Tuning a nanobody against FhuF

The target is FhuF, a siderophore-iron reductase from Alphaproteobacteria, and the binder is a 117-residue nanobody.

Target sequence: MIAALAPLFRGPLAPYAEALRLQADATARPGSDLTDPDFLTSQMTLFSRRFAQPERRAVASLWMKHHVSAVLTPVLAANLLLGRQMPVALEEIDVLPGPKGIAEALILPQDGTPVSRADPFARFSPLLEGHVAPLVKAVAKASGIAPKVLWSNVGNWFDGLTGEAEAMGAEGVGDARALLALERAPDGTRNPVFAAVRHTAEGRKRRVCCLRYLIPELDLCDTCPLPDPARP

Starting design: QVQLQESGGGLVQPGGSLRLSCAASGFSLSNQELRWYRQAPGEEREFVAFIGRLGAVKNYADSVKGRFTISRDNGKNTLYLQMNSLKPEDTAVYFCVAEDVLGIRSWGQGTQVTVSS

Predicted starting complex, target first:
């Protein structure tokens, strides 16, 4: 556990206490291995063994969903609740692989710095551009899934955690909501998480399907835009 | 072995209260989105209440708002539903549901709640 994050892990985030570490581990891999096609395919293959009828694109979608939830949740929580940017760029970290194809931990070069408050993109760019974007590109290339599906998973995770942080009184919520509402970054490029989730009277709905319906043993998610899993 | 077990159901008079519990064994509820559903005889299963992974976000079906309270206790690995001001239309089998980060749901066996004079 990173000592600077100890306040974060005294409540419902306690299960994430070992997802971020500073100490080297002999079994760790360079973070850039997450973009290596052979390593990434091996991890998704291990992950796929949990399904009776895996499908390549659905596996990649769910792998990405599990990755961000398992090891990036404490990164985003530290940003929103503590105002602390964890150094998670792929080229700066090591990854500790888990036995079922999901990272067990990220090994960081240092224990974080204050978040940028220059604009919403600057606040979250080290997470979204340093870690998520290169991983989305690599997973899409390895699996043939459209990158927008993976970004929708990220946007849904980001929106969901923002909602929990808002209910906890986090100072970072305004910047997170602004990020989700902005079509373009300051440099004019399209925001890949723009409007990923619609908030309706009936609940949260994703703009883009996560493709889990391609694995027959799974139901639709609560935020799914699809009307019925029986429809092809 | 992963298991969810509901308890606390029973017979109660209109206006009464019950507290349902759902204990998890073989896995931790801490990372799970948790829900209560109910099913009356001859009806489809309907949503009752939701609590988020961190316990801060809570949502309720309109029919139970203000009367029912969902909560979780990570130390006891247990989900709760406090049901107050019970009405005959609340009579059903109540199920707890845990949903992991992949969206895979585990369902309990259900506990009967009967609201009758």
């Amino acid at each position: 556990m990173i000592a600077a994050l100890a306040p974060l892990f005294r409540g419902p985030l306690a299960p994430y206490a070992e997802a971020l570490r500073l100490q080297a581990d002999a079994t760790a891999r360079p973070g850039s291995d997450l973009t290596d096609p052979d390593f990434l395919t091996s991890q998704m293959t291990l992950f796929s063994r949990r399904f009776a009828q895996p499908e390549r694109r659905a596996v990649a979608s769910l792998w990405m969903k599990h990755h961000v939830s398992a090891v990036l949740t404490p990164v985003l929580a530290a940003n929103l609740l503590l105002g602390r940017q964890m150094p998670v760029a792929l080229e700066e970290i090591d990854v500790l692989p888990g036995p079922k194809g999901i990272a067990e931990a990220l090994i960081l070069p240092q224990d974080g710095t204050p978040v940028s408050r220059a604009d919403p993109f600057a606040r979250f760019s080290p997470l979204l551009e340093g870690h998520v974007a290169p991983l989305v590109k690599a997973v899409a290339k390895a699996s043939g899934i459209a990158p927008k599906v993976l970004w929708s998973n990220v946007g849904n995770w980001f929106d969901g955690l923002t909602g929990e942080a808002e209910a906890m009184g986090a100072e970072g919520v305004g910047d997170a909501r602004a990020l989700l509402a902005l079509e373009r970054a300051p440099d004019g490029t399209r925001n890949p998480v723009f409007a990923a989730v619609r908030h309706t009277a009936e609940g949260r709905k994703r703009r883009v399907c996560c493709l889990r319906y391609l694995i027959p043993e799974l139901d639709l998610c609560d935020t799914c835009p699809l009307p019925d899993p029986a429809r092809p | 072995q992963v298991q969810l077990q509901e308890s606390g159901g029973g017979l109660v008079q209109p206006g009464g209260s019950l507290r349902l519990s759902c204990a998890a064994s073989g896995f931790s509820l801490s990372n799970q989105e948790l829900r209560w559903y109910r099913q009356a005889p001859g009806e489809e299963r309907e949503f009752v209440a939701f609590i988020g992974r961190l316990g801060a976000v809570k949502n309720y079906a309109d029919s139970v708002k203000g009367r029912f309270t969902i909560s979780r206790d990570n130390g006891k690995n247990t989900l709760y539903l406090q049901m107050n001001s019970l009405k005959p239309e609340d009579t059903a089998v109540y199920f707890c549901v845990a949903e992991d980060v992949l969206g895979i749901r585990s369902w309990g066996q259900g506990t009967q709640v009967t609201v009758s004079s």

Every structure and binding verdict here is a prediction, with no experiment behind it. Residues are numbered sequentially along each chain, not by an antibody scheme.

The starting nanobody uses all three binding loops. In CDR1, S30 rests on target P15, and in CDR2, L54, A56 and V57 gather around target E164. In CDR3, V101 and L102 lie against the helix carrying target H66. Target D222 forms salt bridges with binder R35 and R105, but also sits near the negative charges of binder E33 and E99. Each trial alters the best design so far, and its substitutions are kept only if they improve on it.

1. N31G+V57H. Binder N31 grazes target P15 and Y16, while V57 lies against target G163 and E164, with a backbone hydrogen bond to the latter. Predicted affinity falls. H57 keeps the packing but not the bond, and the pose shifts, separating binder S30 from target P15 and binder V101 from target H66. Those losses may explain the drop.

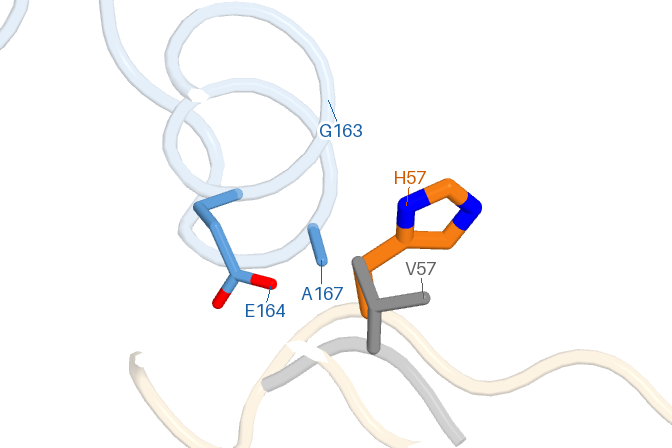
V57H near target G163, E164 and A167, with the old side chain gray, the new one orange and target residues blue. Here and below, any dashes link polar atoms that lie close in one sampled model; the text counts only contacts that most of the models share.

2. S30V+G103F+R105E. Binder S30 touches target P15, the G103 backbone hydrogen-bonds to target R212, and R105 pairs with target D222. The calculation favors the trio, which is carried forward. In a shifted pose, V30 covers target P15 and Y16, F103 meets target E217 and L218, and E105 has no steady partner. Binder E33 gains a salt bridge to target R204, and neither it nor binder E99 still crowds D222. Added nonpolar contact and less repulsion could both contribute.

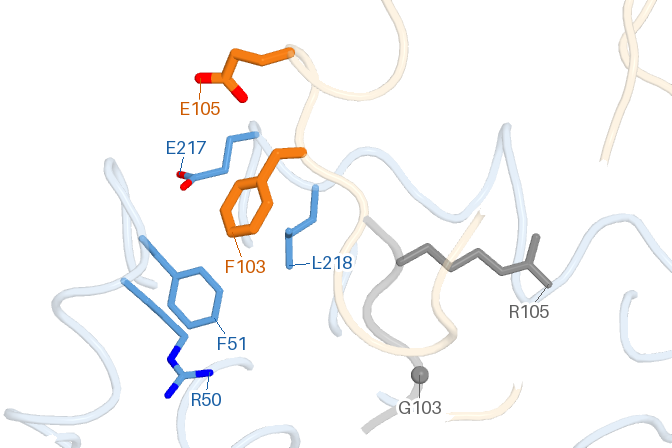
G103F and R105E with target R50, F51, E217 and L218, the old binder overlaid on the new pose.

3. G52P+R53K+L54E. Binder G52 and R53 only brush the target, whereas L54 nestles among target P12, L13, L161 and E164. The variant is far less likely to bind, by the model. It cannot be placed reliably, so its contacts are unknown. Glutamate probably suits this greasy patch beside E164 poorly, and proline may distort the loop.

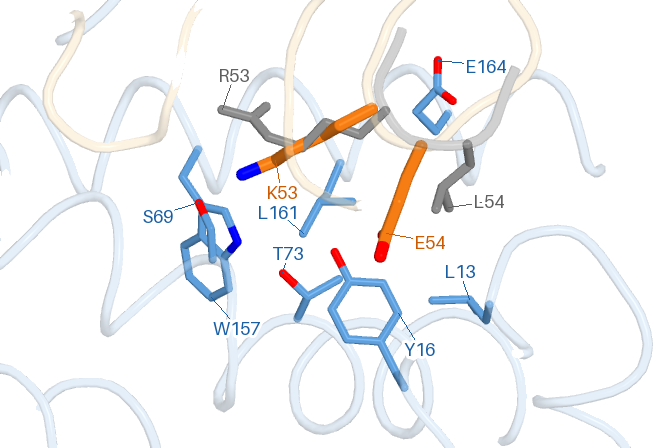
L54E and R53K overlaid on the earlier pose, near target L13, W157, L161 and E164.

4. A56Y+E99Q+D100S. Binder A56 sits against target E164 and M168, and both E99 and D100 form salt bridges with target K65. The predicted effect is strongly negative, and the pose is uncertain. Neutralizing both partners of K65 is a plausible cause, as is putting tyrosine where alanine fits.

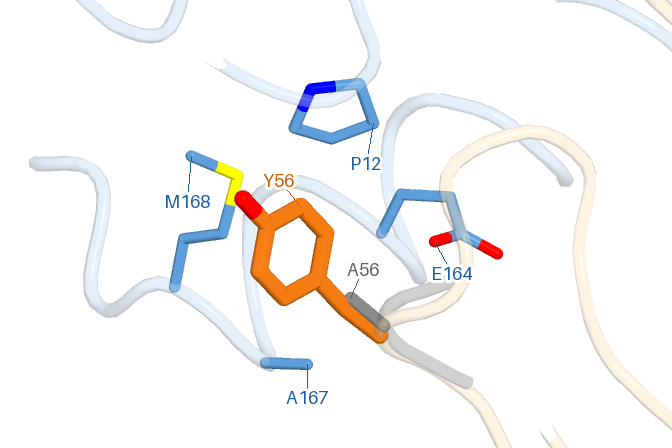
A56Y beside target P12, E164, A167 and M168.

5. R53K+V97A. Binder R53 skims target K65, S69, W157 and E164, and V97 makes no lasting contact. This pair is computed to be unfavorable. K53 hydrogen-bonds to target S69 and binder L102 reaches target F51, but binder F103 leaves target L218. That exchange does not clearly explain the result.

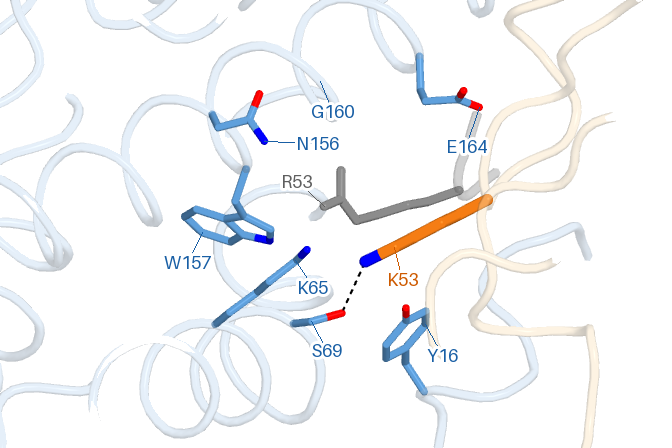
R53K among target K65, S69, W157 and E164.

6. E33L+L102F. Binder E33 pairs with target R204, while L102 lightly touches target R212, E217, L218 and L220. Predicted affinity falls sharply, and no dependable pose emerges. Leucine cannot keep the salt bridge, which may be the cost, though the larger ring at 102 could also matter.

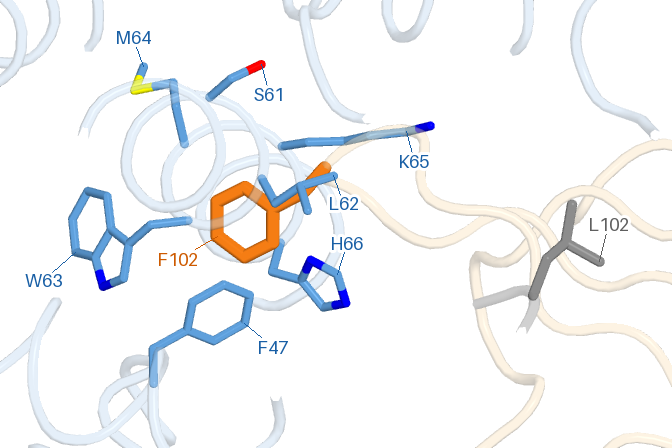
L102F overlaid on the earlier pose, near target F47, L62, K65 and H66.

7. G55K+E99W. The backbone of binder G55 bonds to target E164, and E99 engages target K65 and R212. The calculation strongly disfavors the variant and leaves its placement unresolved. The CDR2 turn may need glycine's flexibility, and tryptophan replaces a paired charge with bulk.

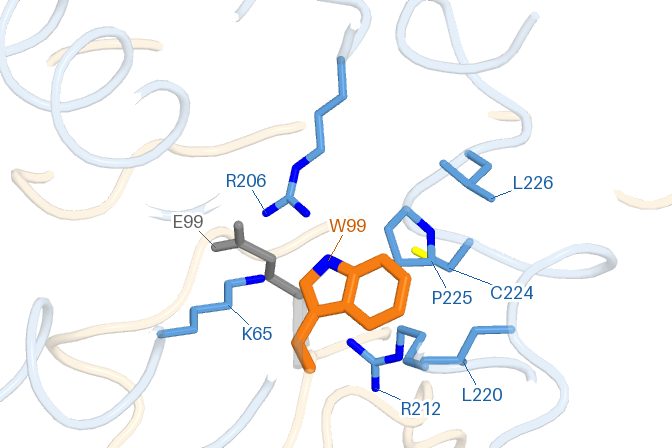
E99W overlaid on the earlier pose, near target K65, R206 and R212.

8. V101P+F103D. Binder V101 grazes target R212, and F103 leans on target E217 and L218. Predicted affinity is about unchanged, so neither substitution is kept. The pose moves and D103 forms a salt bridge with target R50, while binder E99 loses its bridge to target K65. Gains and losses across the interface seem to cancel.

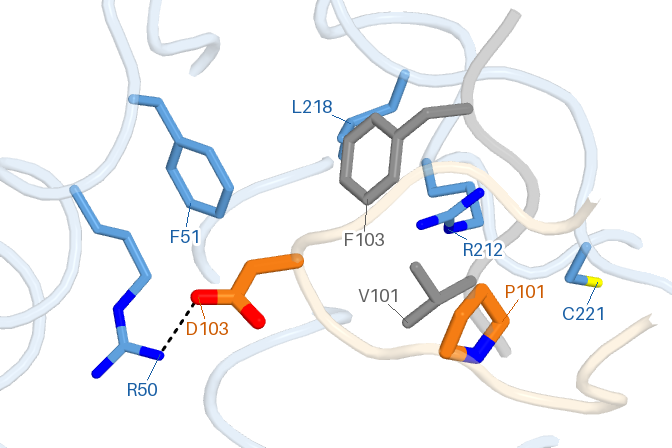
F103D and V101P with target R50, F51, R212 and L218, the old binder overlaid on the new pose.

9. N31G+V57H. The pair from trial 1 returns. Binder N31 now touches target S69 and hydrogen-bonds to target Y16, while V57 still lies on target G163 and E164. The predicted effect is positive, and both substitutions stay. G31 bonds to Y16 through its backbone, H57 retains the backbone bond to E164, and binder L54 gains target M168, though binder N74 releases target P12. The pose established in trial 2 apparently accommodates a pair that the original could not.

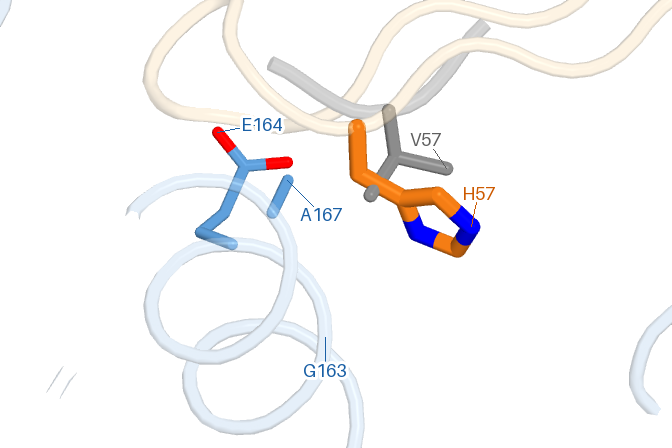
V57H beside target G163, E164 and A167.

10. R53Y+L102W. Binder R53 rests on target W157, near the like charge of target R204. L102 touches target C221 and makes backbone bonds to target R212 and D219. By the model, this variant is less likely to bind. Y53 meets target G160 and L161, and W102 moves to target R50 and H66. The new packing may not repay the lost backbone bonds.

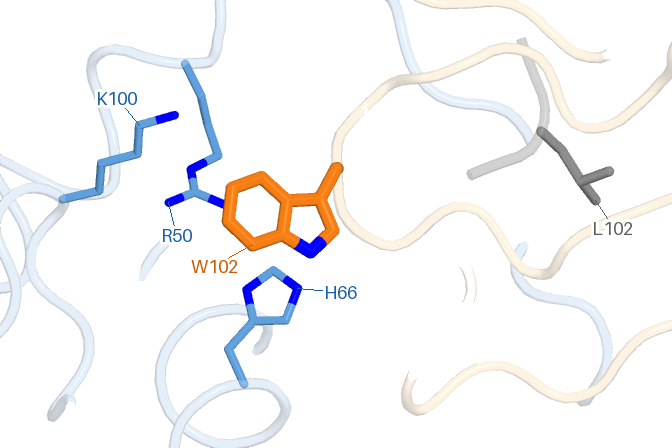
L102W with target R50, H66 and K100, the old binder overlaid on the new pose.

11. G55N+V101W+I104R. Binder G55 bonds to target E164, V101 has no steady partner, and I104 runs along target E217 to D219, pairing backbones with E217. The set is computed to be highly unfavorable, with no trustworthy pose. Losing G55 is again a suspect, but either CDR3 substitution could be responsible.

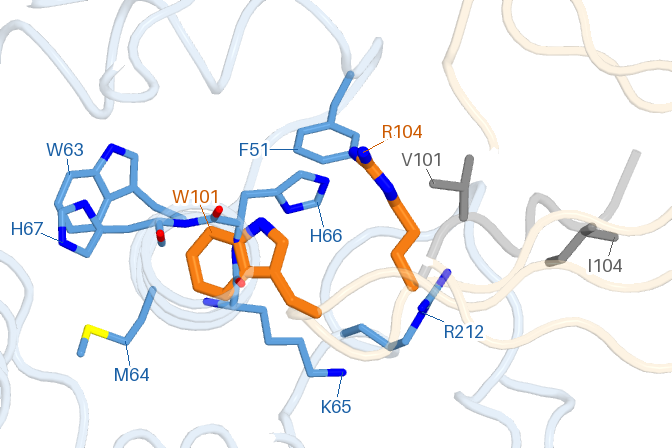
I104R and V101W overlaid on the earlier pose, near target F51, K65, H66 and R212.

12. V101F+L102W. Binder V101 is still unengaged, and L102 holds target R212, D219 and C221. Predicted affinity rises, and the pair joins the best design so far. The pose shifts: F101 contacts target F47, H66, K100 and I102, while W102 lies against target F47, R50, F51 and K100 and hydrogen-bonds to the F47 backbone. Binder F103 also reaches target F47 and L62. This aromatic cluster likely outweighs the lost bridge between binder D100 and target K65. Given trial 10, the value of W102 may depend on the residues that accompany it.

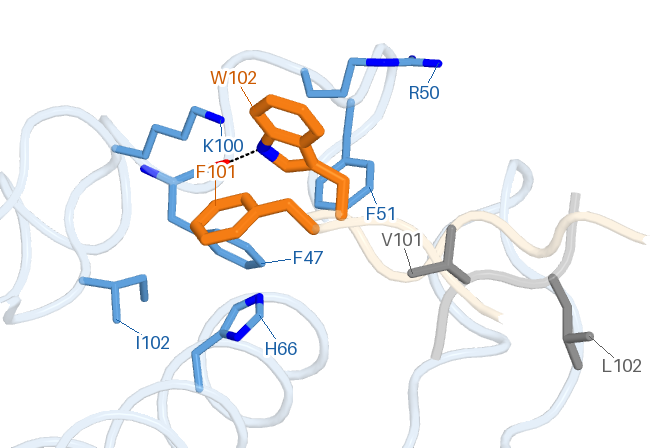
L102W and V101F with target F47, R50, F51 and H66, the old binder overlaid on the new pose.

13. W102L+F103G. Both positions revert to their starting residues. Binder W102 covers the patch around target F47, and F103 touches target F47, L62, K65, H66, R212 and L218. The reversal is heavily disfavored by the calculation. L102 just reaches target L62, G103 holds nothing steadily, and even binder F101 loses target F47 and K100, suggesting that the rings support one another.

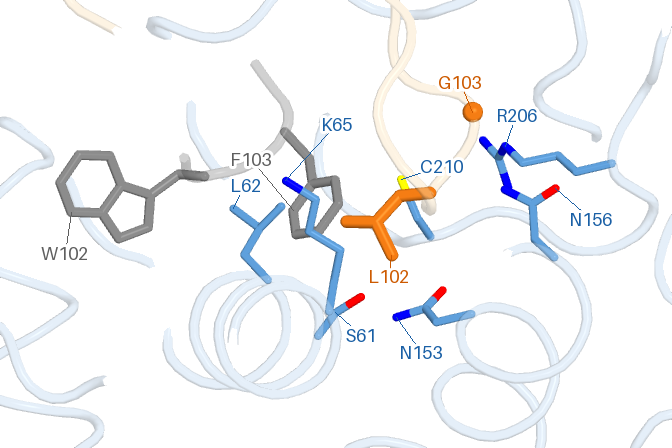
W102L and F103G with target S61, L62 and K65, the old binder overlaid on the new pose.

14. F50Y+E105Y. Binder F50 has no stable target contact, and E105 pairs with target R231 while sitting near the like charge of target D219. The predicted effect is roughly neutral, and the pair is dropped. Y50 stays unengaged, and Y105 rests on D219 and bonds to the backbone of target L220, perhaps an even trade for the salt bridge.

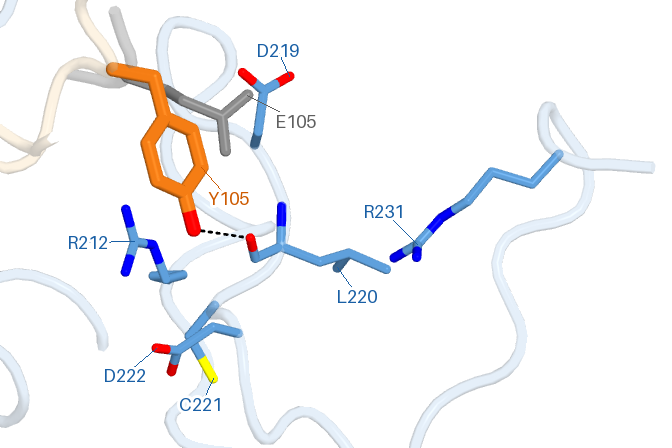
E105Y among target D219, L220, D222 and R231.

15. G52R+F103H. Binder G52 brushes target E164, and F103 sits among target F47, L62 and their neighbors. The model finds binding much less likely and offers no reliable pose. Arginine may crowd CDR2, and the more polar histidine may be a poor match for those nonpolar side chains.

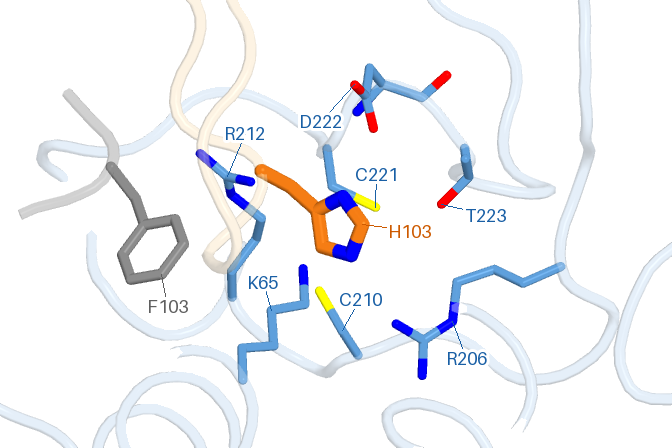
F103H overlaid on the earlier pose, near target K65, R206 and R212.

16. G31R+F101E+F103M. Binder G31 skims target Y16 and S69, while F101 and F103 share target F47 and H66. Predicted affinity falls steeply. R31 meets target Y16 and A70, E101 pairs with target K100, and M103 keeps target L62, H66 and R212. Neither CDR3 replacement reaches F47, so a new salt bridge seems insufficient to offset the lost ring packing.

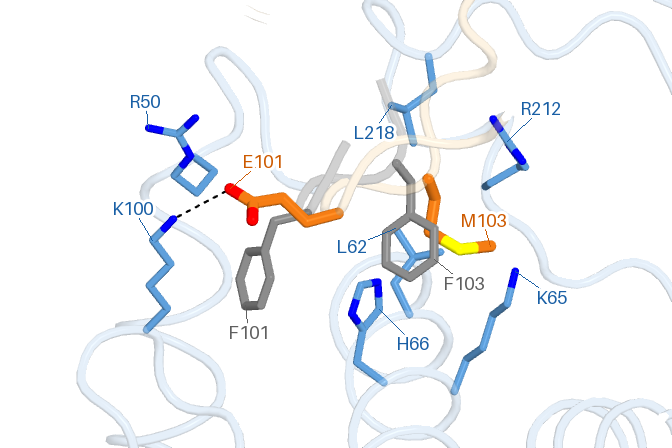
F103M and F101E near target L62, H66, K100 and R212.

17. F101M+F103L. The same two binder rings, which together span target F47, L62, H66 and I102, give way to nonaromatic hydrophobic side chains. The change is computed to be unfavorable. M101 only grazes target R212, L103 only grazes target E217 and D219, and binder W102 loses its bond to F47. Binder D100 regains its bridge to target K65, but hydrophobicity alone does not appear to hold the cluster in place.

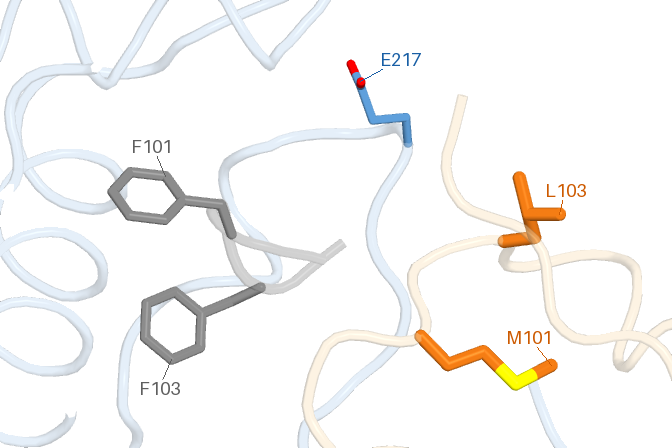
F103L and F101M with target E217, the old binder overlaid on the new pose.

The overall best design comes from trial 12 and carries S30V+N31G+V57H+V101F+L102W+G103F+R105E. Its interface is modelled with confidence, and it is predicted to be far more likely to bind than the start.

Final design: QVQLQESGGGLVQPGGSLRLSCAASGFSLVGQELRWYRQAPGEEREFVAFIGRLGAHKNYADSVKGRFTISRDNGKNTLYLQMNSLKPEDTAVYFCVAEDFWFIESWGQGTQVTVSS

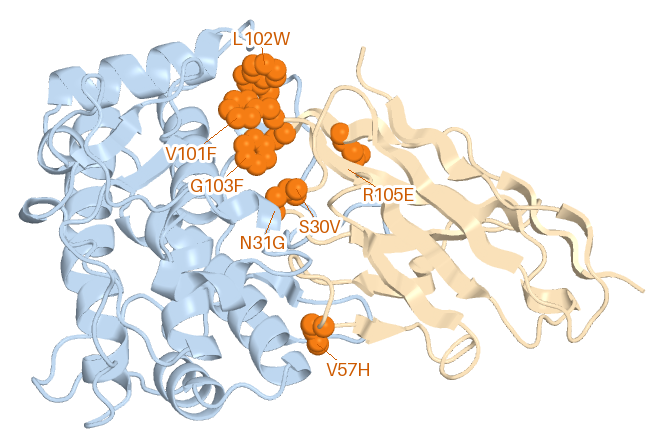
The final complex, with the target pale blue, the binder pale orange and side chains that differ from the start as orange spheres.

Against FhuF, the predictions chiefly favor an aromatic run at binder positions 101 to 103: phenylalanine, tryptophan and phenylalanine, gathered around target F47 and reaching target F51, L62 and H66. Once that cluster forms, every variant that puts smaller, more polar or nonaromatic side chains into it is disfavored.

The other main anchor is binder 54 to 57, whose backbone hydrogen-bonds to target E164. Here the predictions favor a nonpolar L54, glycines at 52 and 55 and a small A56, with histidine accommodated at 57. Around these anchors, binder V30 covers target P15 and Y16, and binder E33, R35 and E99 complement the charges of target R204, D222 and R212, respectively. Binder position 105 appears more tolerant, accepting glutamate or tyrosine.

The calculations argue against bulk at the small CDR2 positions, a negative charge at 54, and removing the acids at 33 and 99. Because every trial combines substitutions, these preferences are better supported for groups of residues than for any single one.